The binder covers a face of the target made of beta strands, their connecting loops and one side of a neighbouring helix. The target is the bacterial UPF0235 protein GX659_03485, and the binder is an antibody Fv.

Target sequence: MDLNFRKTSDGIVLNCRVTPRAKKSAIKGERLGVLQVALNAPPVDGKANEELIRLLSKSTGIPKSRILIIKGLAGRDKSVLFQGVTEKDLVFK

Starting design: VH: EVKLQESGPGLVAPSQSLSITCTVSGFSLENTDVNWVRQPPGKGLEWLGMIWDTGKLDYNSALKSRLSISKDNSKSQVFLKMNSLQTDDTARYYCARENPRNPGAYMGYWGQGTSVTVSS VL: DIELTQSPASLAVSLGQRATISCRASKSLYFTGHNYLFWYQQKPGQPPKLLIYLAKKRASGVPDRFWGSGSGTDFTLNIHPVEEEDAATYYCQHIYSDDLTFGAGTKLEIK

In silico complex, binder last:
């Protein structure tokens, strides 16, 4: 995937677009550098955000405690920080 | 070195439009969000909106119908337009960006601001 | 819509003492281990300067006599020891929604 990673001193930031209420949570690929994510969760009370963090942790092997939504808590477009990693460490499986 | 510099008209008549340019250097707008904030004389800070690195726009909901934010990545410029000015839109207008060393540190760098007076 | 209420509106503190400034949010700013609350300092005639991000983390170059505390809806900015250069207005801000709102400010004066 050709994701637009932003390098920072605390780790790597990337943008995602989430689609809630999916039948299955999955990473759907990339579009214009933005990670496309389907979530089996409603878009209410932080449930979609919790599922996003769970899926990203599972897909990368990075602990949930090092995955922070830094922008877009209320919307479908989100920025996510992966703390303490470099681009080479950030692989989606 | 990160720098932001606002440039605006100074004095504007009521009912007219305001256009302010934020010129940036030391970073790429393709990788950075930029926020707009205003401050009326003797009063507090009011967030106006932001443009994401991706071009996504968020606006202060109370002002959204009068605001337009855009950017030109190749010129390193962000633009604020506000329509239908009234005297209570008199303020200092700032642009600000996220600190790249501290992700989630919104508005870590600020311009000096430009003063706009709305007067008949 | 999230409202931020700062208190007090102003305070006067002697050099070397502690200043404590409060910010209360109408809705919890906590999500997954982080509080989305920010503190800014603004000296007269200057743009605001970021002091604290995510409630407790100091921005680059901010001395450790500034620290944030609190969680959920109740937050404080602490300054100890207070120095003459700390005379300023302090603002809290949230980024919980698409509307980024500032508190009304707290003016700190040095006796």
């Amino acid at each position: 995937m050709d994701l637009n990673f932003r390098k920072t001193s605390d780790g790597i930031v990337l943008n995602c677009r989430v689609t809630p209420r999916a039948k299955k949570s999955a990473i759907k690929g990339e579009r214009l550098g933005v990670l496309q994510v389907a979530l089996n969760a409603p878009p209410v009370d932080g449930k979609a955000n919790e599922e996003l963090i769970r899926l990203l942790s599972k897909s990368t092997g990075i602990p949930k405690s090092r995955i922070l939504i830094i922008k877009g808590l209320a919307g479908r477009d989100k920025s996510v920080l992966f703390q303490g990693v470099t681009e080479k460490d950030l692989v989606f499986k | 070195e990160v720098k932001l510099q606002e440039s605006g008209p100074g004095l504007v008549a009521p009912s007219q439009s305001l256009s302010i340019t934020c010129t940036v250097s030391g970073f790429s707008l393709e990788n950075t969000d930029v926020n707009w904030v205003r401050q009326p004389p003797g009063k507090g800070l009011e967030w106006l909106g932001m443009i994401w690195d991706t071009g996504k726009l968020d606006y202060n909901s109370a002002l959204k119908s009068r605001l337009s934010i855009s950017k030109d990545n190749s010129k390193s410029q962000v633009f604020l337009k506000m329509n239908s000015l009234q005297t209570d839109d008199t303020a200092r207008y700032y642009c600000a960006r996220e600190n790249p060393r501290n992700p989630g540190a919104y508005m870590g760098y600020w311009g000096q601001g430009t003063s706009v007076t709305v007067s008949s | 819509d999230i409202e931020l209420t700062q208190s007090p509106a102003s305070l006067a503190v002697s050099l070397g003492q502690r200043a404590t400034i409060s910010c209360r949010a109408s809705k919890s700013l906590y999500f997954t281990g982080h509080n989305y609350l920010f503190w800014y300092q603004q000296k007269p005639g200057q743009p605001p300067k970021l002091l604290i991000y995510l409630a407790k983390k100091r921005a680059s170059g901010v001395p450790d006599r500034f620290w944030g505390s609190g969680s959920g809806t109740d937050f404080t900015l602490n300054i100890h020891p207070v120095e003459e250069e700390d005379a300023a207005t302090y603002y809290c801000q949230h980024i919980y929604s698409d509307d980024l709102t500032f508190g009304a400010g707290t003016k700190l004066e040095i006796k």

All structures and binding outcomes here are computed predictions, with nothing measured in an assay. Numbering is sequential along each chain. Binder residues are marked VH or VL, and unmarked residues belong to the target.

## Candidate 1

Problem: VH Asn31 hydrogen-bonds to Arg6 through its backbone, and VH Asp53 hydrogen-bonds to Asn15. What do VH Asn31Gln and VH Asp53Asn do to the starting design?

Solution: The modelled interface improves, and this becomes the working design. VH Gln31 hydrogen-bonds to Asn4, while VH Asn53 keeps the bond to Asn15. Glutamine's longer reach may help, as may removing a negative charge, but the two effects are not separated.

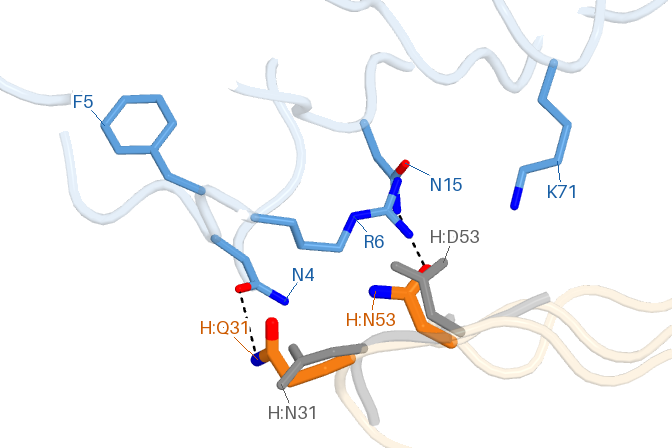
VH Asn31Gln and VH Asp53Asn, with old side chains gray, new ones orange, and target residues including Asn4, Arg6 and Asn15 blue. Throughout, dashed lines are the polar contacts of just the one model drawn; a bond that most other predictions lack is treated as absent in the text.

## Candidate 2

Problem: VH Lys56 rests against Asp77. How does VH Lys56Asn compare with the working design?

Solution: Predicted affinity decreases, so the lysine stays. The asparagine hydrogen-bonds to Asp77, but a neutral amide probably cannot replace a positive charge beside this carboxylate.

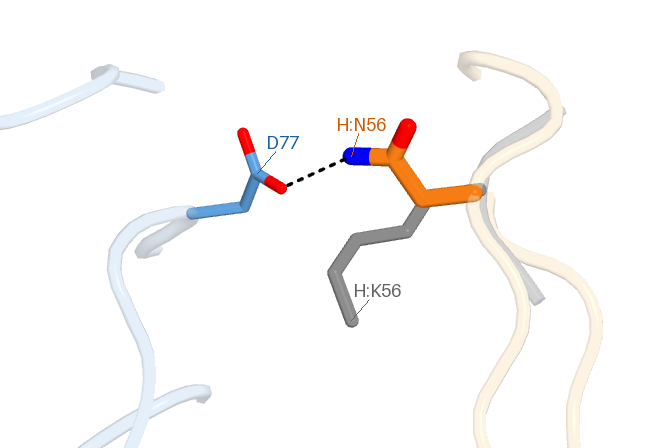
VH Lys56Asn beside target Asp77.

## Candidate 3

Problem: VH Glu30 grazes Asn4, and VL Leu100 has no lasting contact with the target. What follows from VH Glu30Gln with VL Leu100Tyr?

Solution: The pair is predicted to be helpful and joins the working design. VH Gln30 still grazes Asn4, and VL Tyr100 just reaches Lys71. Elsewhere, VH Pro100 gains a backbone hydrogen bond with Ser9, and VH Tyr106 meets Ile70. The benefit may come indirectly from the loops settling differently.

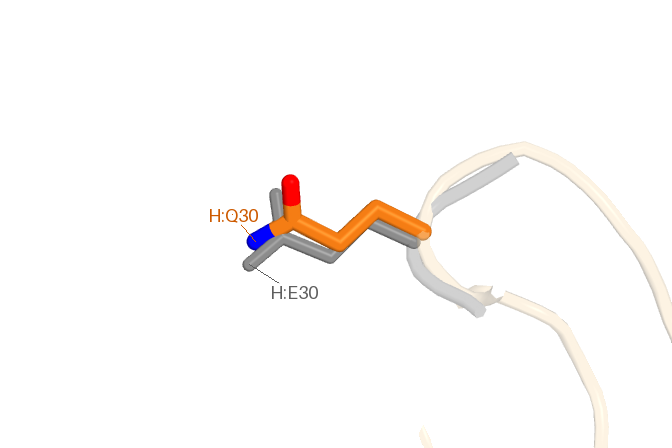
VH Glu30Gln, with no target residue near enough to draw.

## Candidate 4

Problem: VH Gly104 lightly touches Ile70, while VL Asp98 brushes Ala74 and Gly75. What happens with VH Gly104Val and VL Asp98Glu?

Solution: The modelled interaction gets weaker, and neither mutation is kept. The valine packs against Ile70, but the glutamate finds no steady partner. VH Pro100 loses its bond with Ser9 and VH Pro103 leaves Asp10, so replacing the flexible glycine may reshape this loop.

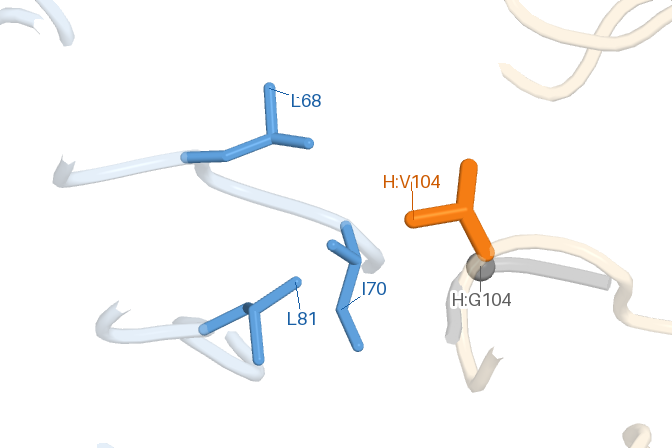
VH Gly104Val near target Leu68, Ile70 and Leu81.

## Candidate 5

Problem: VL Phe31 covers Leu73 and the helix residues Asn49, Glu50 and Ile53, and VL Thr32 skims the last two. How do VL Phe31Met and VL Thr32Ala fare?

Solution: They are expected to hurt and are dropped. Methionine keeps Asn49 and Ile53 and reaches Ile69, but gives up Glu50 and Leu73, while alanine only skims Ile53. A flat ring may bridge helix and loop better than a flexible chain.

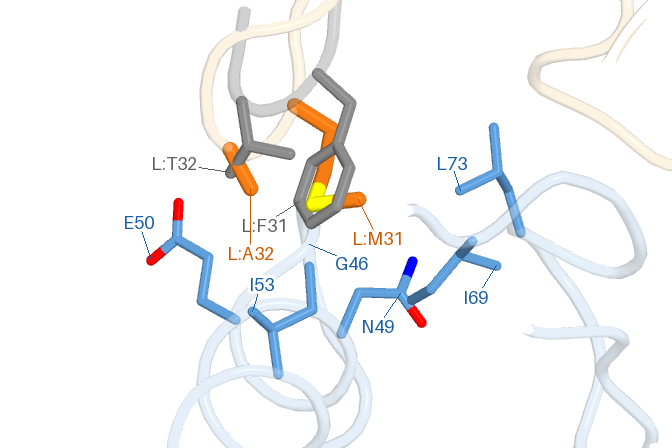
VL Phe31Met and VL Thr32Ala with target Asn49, Glu50, Ile53, Ile69 and Leu73.

## Candidate 6

Problem: VH Pro103, in CDR-H3, lies against Thr8, Asp10 and Leu81. What is the effect of VH Pro103Asn?

Solution: Predicted affinity increases, and the mutation enters the working design. The asparagine retains only Leu81. However, VH Glu98 moves its salt bridge from Arg6 to Lys71, and VH Thr54 meets Asn15. Releasing proline's backbone constraint plausibly allows a better overall fit, even though VH Pro100 loses its bond with Ser9.

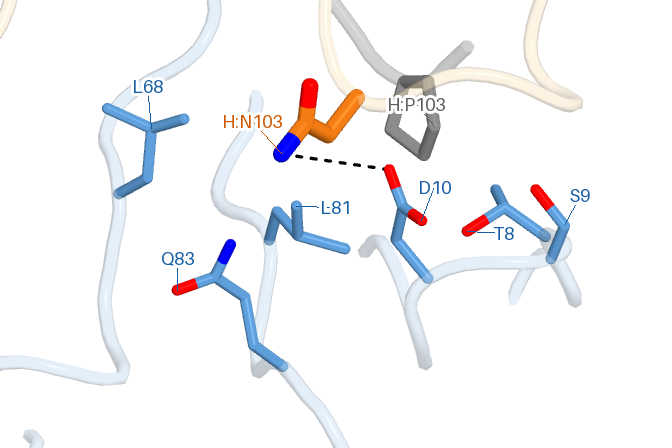
VH Pro103Asn with target Thr8, Ser9, Asp10 and Leu81.

## Candidate 7

Problem: VL Tyr96 leans on Leu73, and VL Tyr100 just reaches Lys71. What comes of VL Tyr96His with VL Tyr100Leu?

Solution: The modelled interface deteriorates sharply, so both tyrosines stay. Histidine merely grazes Ala74, leucine has no stable contact, and VH Glu98 and VH Ala105 stop packing against Lys71. The smaller side chains probably leave Leu73 and Lys71 less well enclosed.

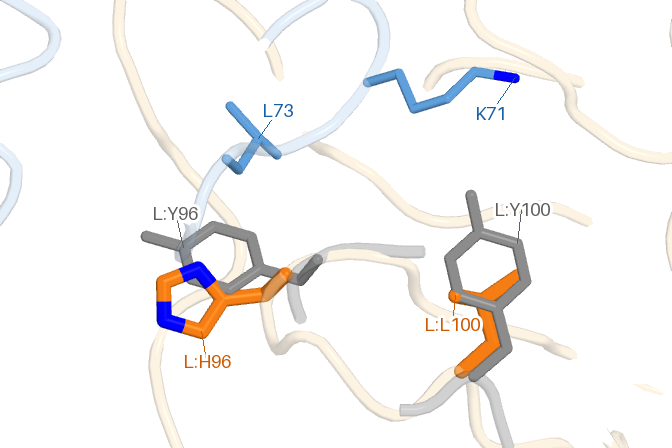
VL Tyr96His and VL Tyr100Leu with target Lys71 and Leu73.

## Candidate 8

Problem: VL Ser97 sits at the edge of Ala74. How does VL Ser97His change things?

Solution: It is predicted to be very harmful and is discarded. Histidine presses against Ala74, while VL Phe31 loses Glu50 and Ile53. Extra bulk here may lever VL away from the target helix.

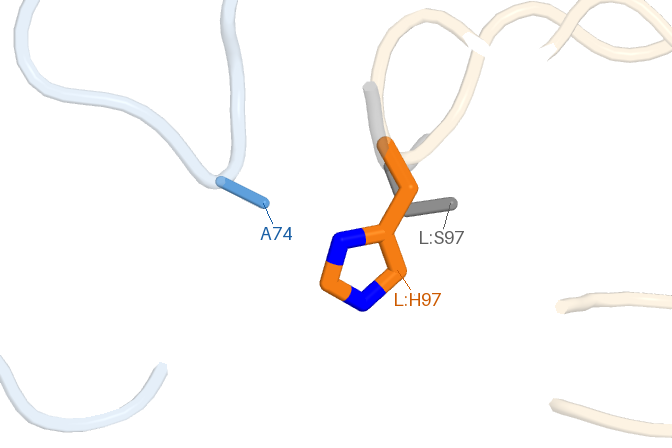
VL Ser97His beside target Ala74.

## Candidate 9

Problem: VH Arg101 makes backbone hydrogen bonds with Ser9, and VH Ala105 touches Lys71. What do VH Arg101Leu and VH Ala105Arg bring?

Solution: Predicted affinity decreases greatly, and the working design stands. The leucine sits against Ile70 without the Ser9 bonds, and the new arginine has no steady partner. The loop probably rearranges, and a long positive side chain may also be unwelcome beside Lys71.

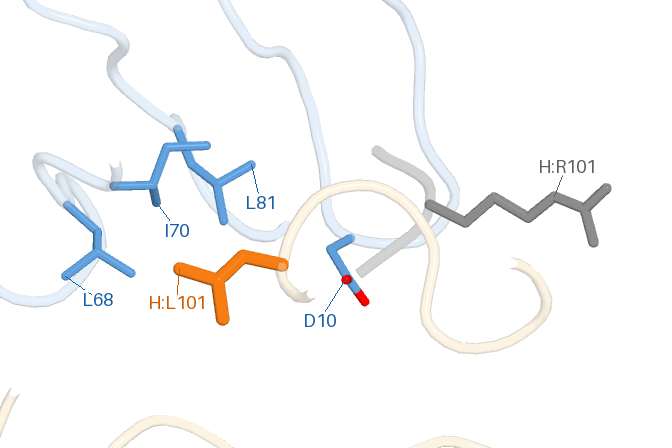
VH Arg101Leu near target Asp10, Leu68, Ile70 and Leu81, with the old binder laid onto the new pose.

## Candidate 10

Problem: VH Asp33 forms a salt bridge with Lys71, and VH Trp52 lies across Lys71, Asp77 and Lys78. What results from VH Asp33Glu with VH Trp52Leu?

Solution: The pair is expected to hurt badly and is not kept. No reliable bound arrangement emerges, so new contacts cannot be described. A longer acid may misplace the salt bridge, and leucine lacks tryptophan's broad surface.

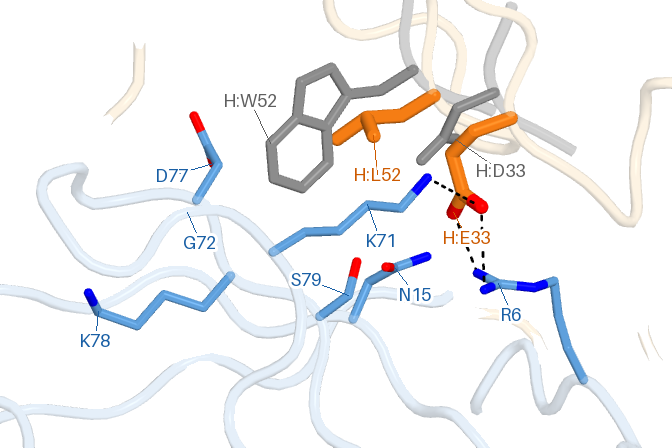
VH Asp33Glu and VH Trp52Leu with target residues including Lys71, Asp77 and Lys78.

## Candidate 11

Problem: VH Glu98 packs against Lys71 and pairs with its charge, while VL Phe31 spans the helix and Leu73. How do VH Glu98Met and VL Phe31Met perform?

Solution: The modelled interaction gets much weaker, and both are rejected. VH Met98 hardly reaches Lys71, and VL Met31 trades Glu50 and Ile53 for Gly46. The lost salt bridge probably adds to the cost of removing the ring.

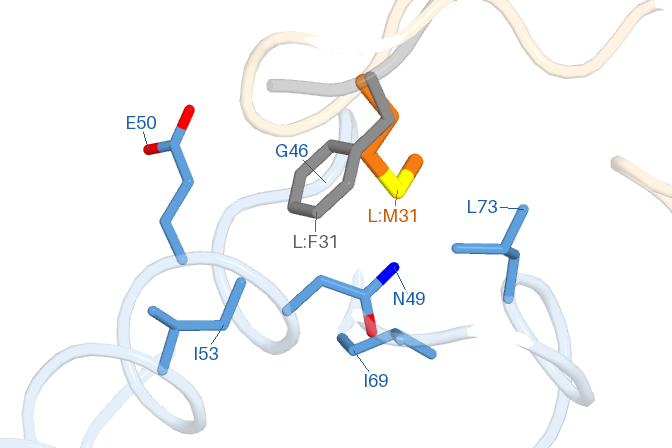
VL Phe31Met with target Gly46, Asn49, Glu50, Ile53 and Leu73.

## Candidate 12

Problem: The ring of VL Tyr96 rests on Leu73. What does VL Tyr96Ile do alone?

Solution: It is predicted to be harmful, so tyrosine remains. Isoleucine only brushes Leu73 and Ala74, and VL Phe31 loses its packing against the helix. As with histidine, the replacement seems too short to cover Leu73, despite being hydrophobic.

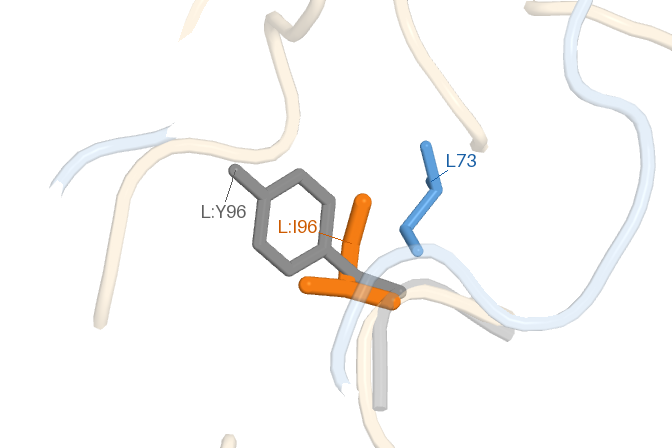
VL Tyr96Ile beside target Leu73.

## Candidate 13

Problem: VL Tyr100 makes glancing contact with Lys71. What happens when VL Tyr100Phe removes its hydroxyl?

Solution: The modelled interface deteriorates, and the mutation is dropped. Phenylalanine makes no lasting contact, and VH Ala105 comes away from Lys71. Leucine also falls short of the target here, suggesting that the hydroxyl supplies useful reach or polarity.

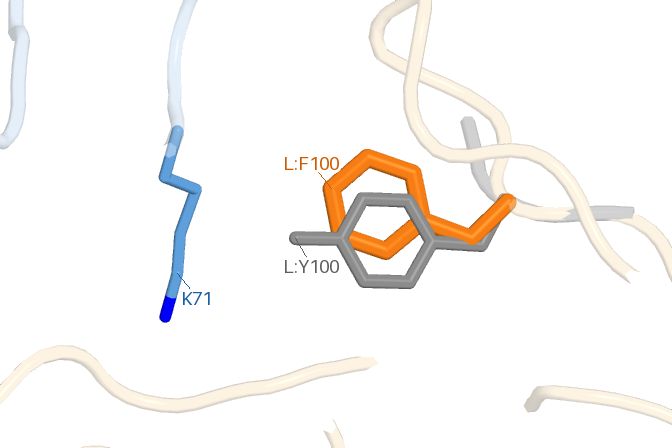
VL Tyr100Phe near target Lys71.

## Candidate 14

Problem: VH Lys56 lies against Asp77, and VH Pro100 grazes Thr8. What about VH Lys56Tyr with VH Pro100His?

Solution: There is a large decrease in predicted affinity, and neither is carried forward. The binder's placement is too uncertain for contacts to explain it. Losing the charge near Asp77 would fit the earlier asparagine result, though the proline change could also be responsible.

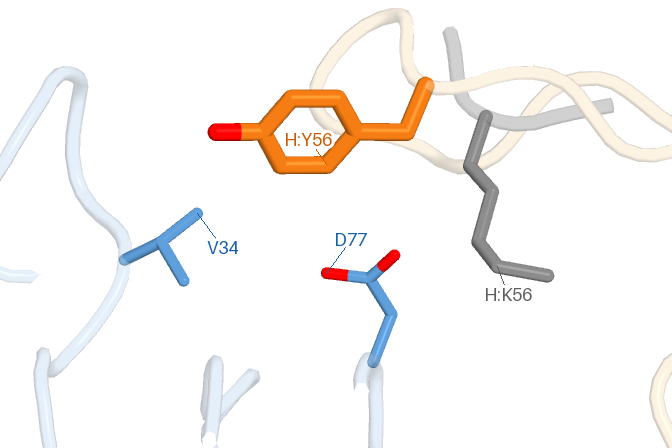
VH Lys56Tyr with target Val34 and Asp77.

## Candidate 15

Problem: VL Tyr36 hydrogen-bonds to the backbone of Ile69 and packs against Ile70 and Leu73, while VL Ser97 borders Ala74. How do VL Tyr36Phe and VL Ser97Leu fare?

Solution: The modelled interaction gets weaker, leaving the working design unchanged. Phenylalanine loses the hydrogen bond and only skims the strand. Leucine packs against Ala74, and VL Phe31 loses Glu50 and Ile53, as with histidine at VL 97. Both crowding and the missing bond may contribute.

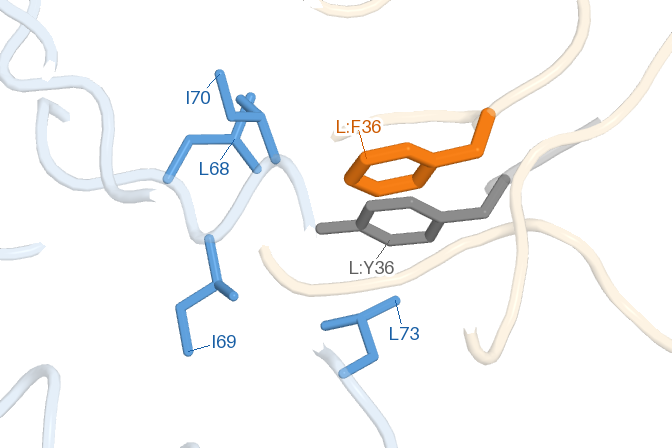
VL Tyr36Phe with target Leu68, Ile69, Ile70 and Leu73.

## Candidate 16

Problem: VH Ala105 contacts Lys71, and VL His34 contacts Leu68. What follows from VH Ala105Pro and VL His34Asn?

Solution: They are expected to hurt and are set aside. Proline touches both Ile70 and Lys71, and asparagine keeps Leu68. VH Glu98 stops packing against Lys71 while other residues start to, so the contacts offer no clear explanation.

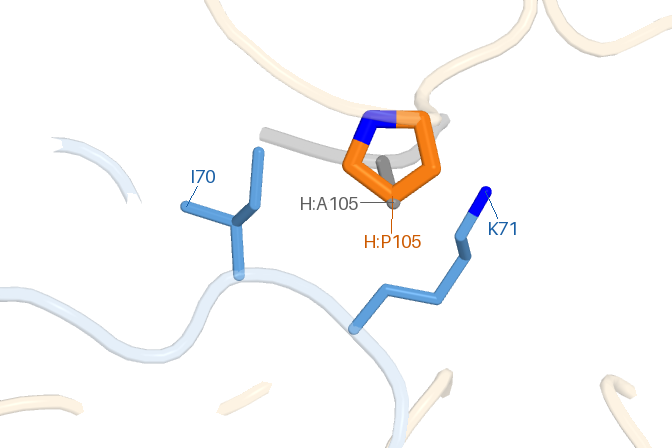
VH Ala105Pro beside target Ile70 and Lys71.

## Candidate 17

Problem: VL Phe31 covers the helix and Leu73, and VL Tyr36 bonds to the Ile69 backbone. What if VL Phe31Tyr adds one hydroxyl while VL Tyr36Phe removes another?

Solution: Predicted affinity decreases, and the exchange is not kept. VL Tyr31 gains Ile69 but leaves Glu50 and Ile53. VL Phe36 keeps its packing without the hydrogen bond. Either loss could account for the result.

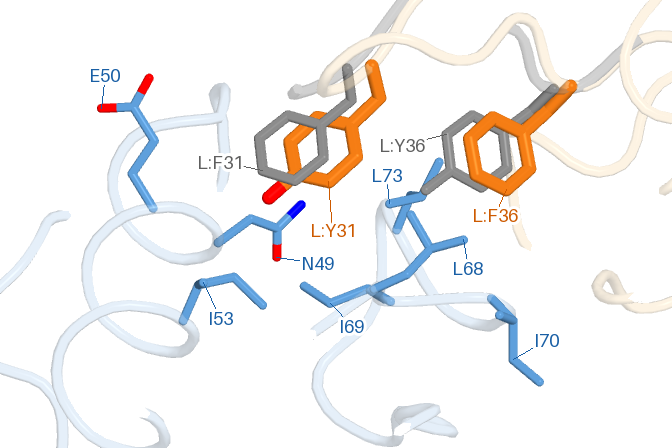
VL Phe31Tyr and VL Tyr36Phe with target residues including Glu50, Ile53, Ile69 and Leu73.

## Candidate 18

Problem: VL Tyr36 engages Ile69, Ile70 and Leu73, while VL Asp98 brushes Gly72, Ala74 and Gly75. What do VL Tyr36Asp and VL Asp98Asn do?

Solution: The pair is predicted to be very harmful and is discarded. The complex is too uncertain to read contacts from. Aspartate probably suits this hydrophobic patch poorly, replacing a broad ring with a short, charged group.

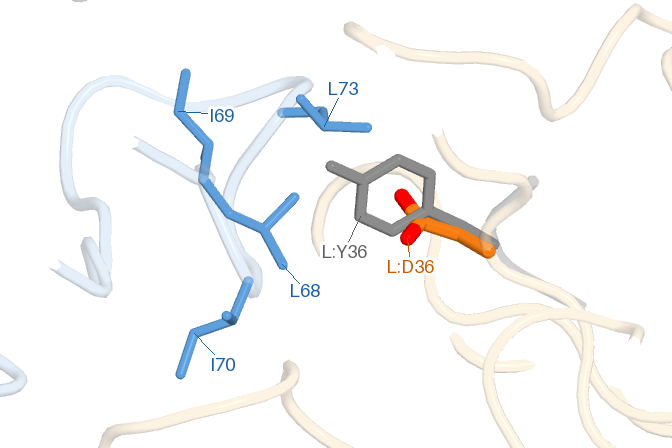
VL Tyr36Asp near target Leu68, Ile69, Ile70 and Leu73, with the variant laid onto the earlier design's pose.

## What the predictions favor

The best design is candidate 6, which carries VH Glu30Gln, VH Asn31Gln, VH Asp53Asn, VH Pro103Asn and VL Leu100Tyr. Its interface is confidently modelled and predicted to be much improved over the start.

Final design: VH: EVKLQESGPGLVAPSQSLSITCTVSGFSLQQTDVNWVRQPPGKGLEWLGMIWNTGKLDYNSALKSRLSISKDNSKSQVFLKMNSLQTDDTARYYCARENPRNNGAYMGYWGQGTSVTVSS VL: DIELTQSPASLAVSLGQRATISCRASKSLYFTGHNYLFWYQQKPGQPPKLLIYLAKKRASGVPDRFWGSGSGTDFTLNIHPVEEEDAATYYCQHIYSDDYTFGAGTKLEIK

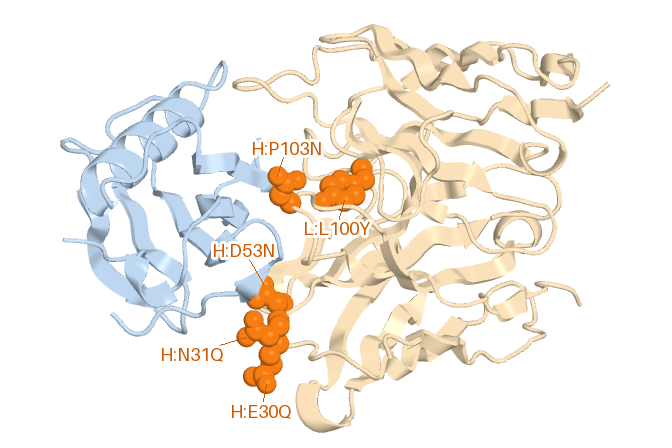
The final complex, with the target pale blue, the binder pale orange, and side chains that differ from the start as orange spheres.

The predictions favor a binder that surrounds Lys71, with the acids VH Asp33 and VH Glu98 meeting its charge, broad VH Trp52 and small VH Ala105 alongside, and VL Tyr100 nearby. They also favor aromatic rings on the adjoining hydrophobic surface: VL Phe31 between the helix and Leu73, VL Tyr96 on Leu73, and VL Tyr36 with its hydroxyl on the Ile69 backbone.

Around this core, the preferred design places amides at VH 31 and VH 53 toward Asn4 and Asn15, and a positive charge at VH 56 beside Asp77. It keeps the VH Arg101 backbone bonded to Ser9, with asparagine replacing proline at VH 103.

The predictions argue against bulk at VL 97, smaller replacements for the aromatic rings, and removing the charges that face Lys71 or Asp77. A new local contact is not expected to help when it costs the binder its hold on the target helix.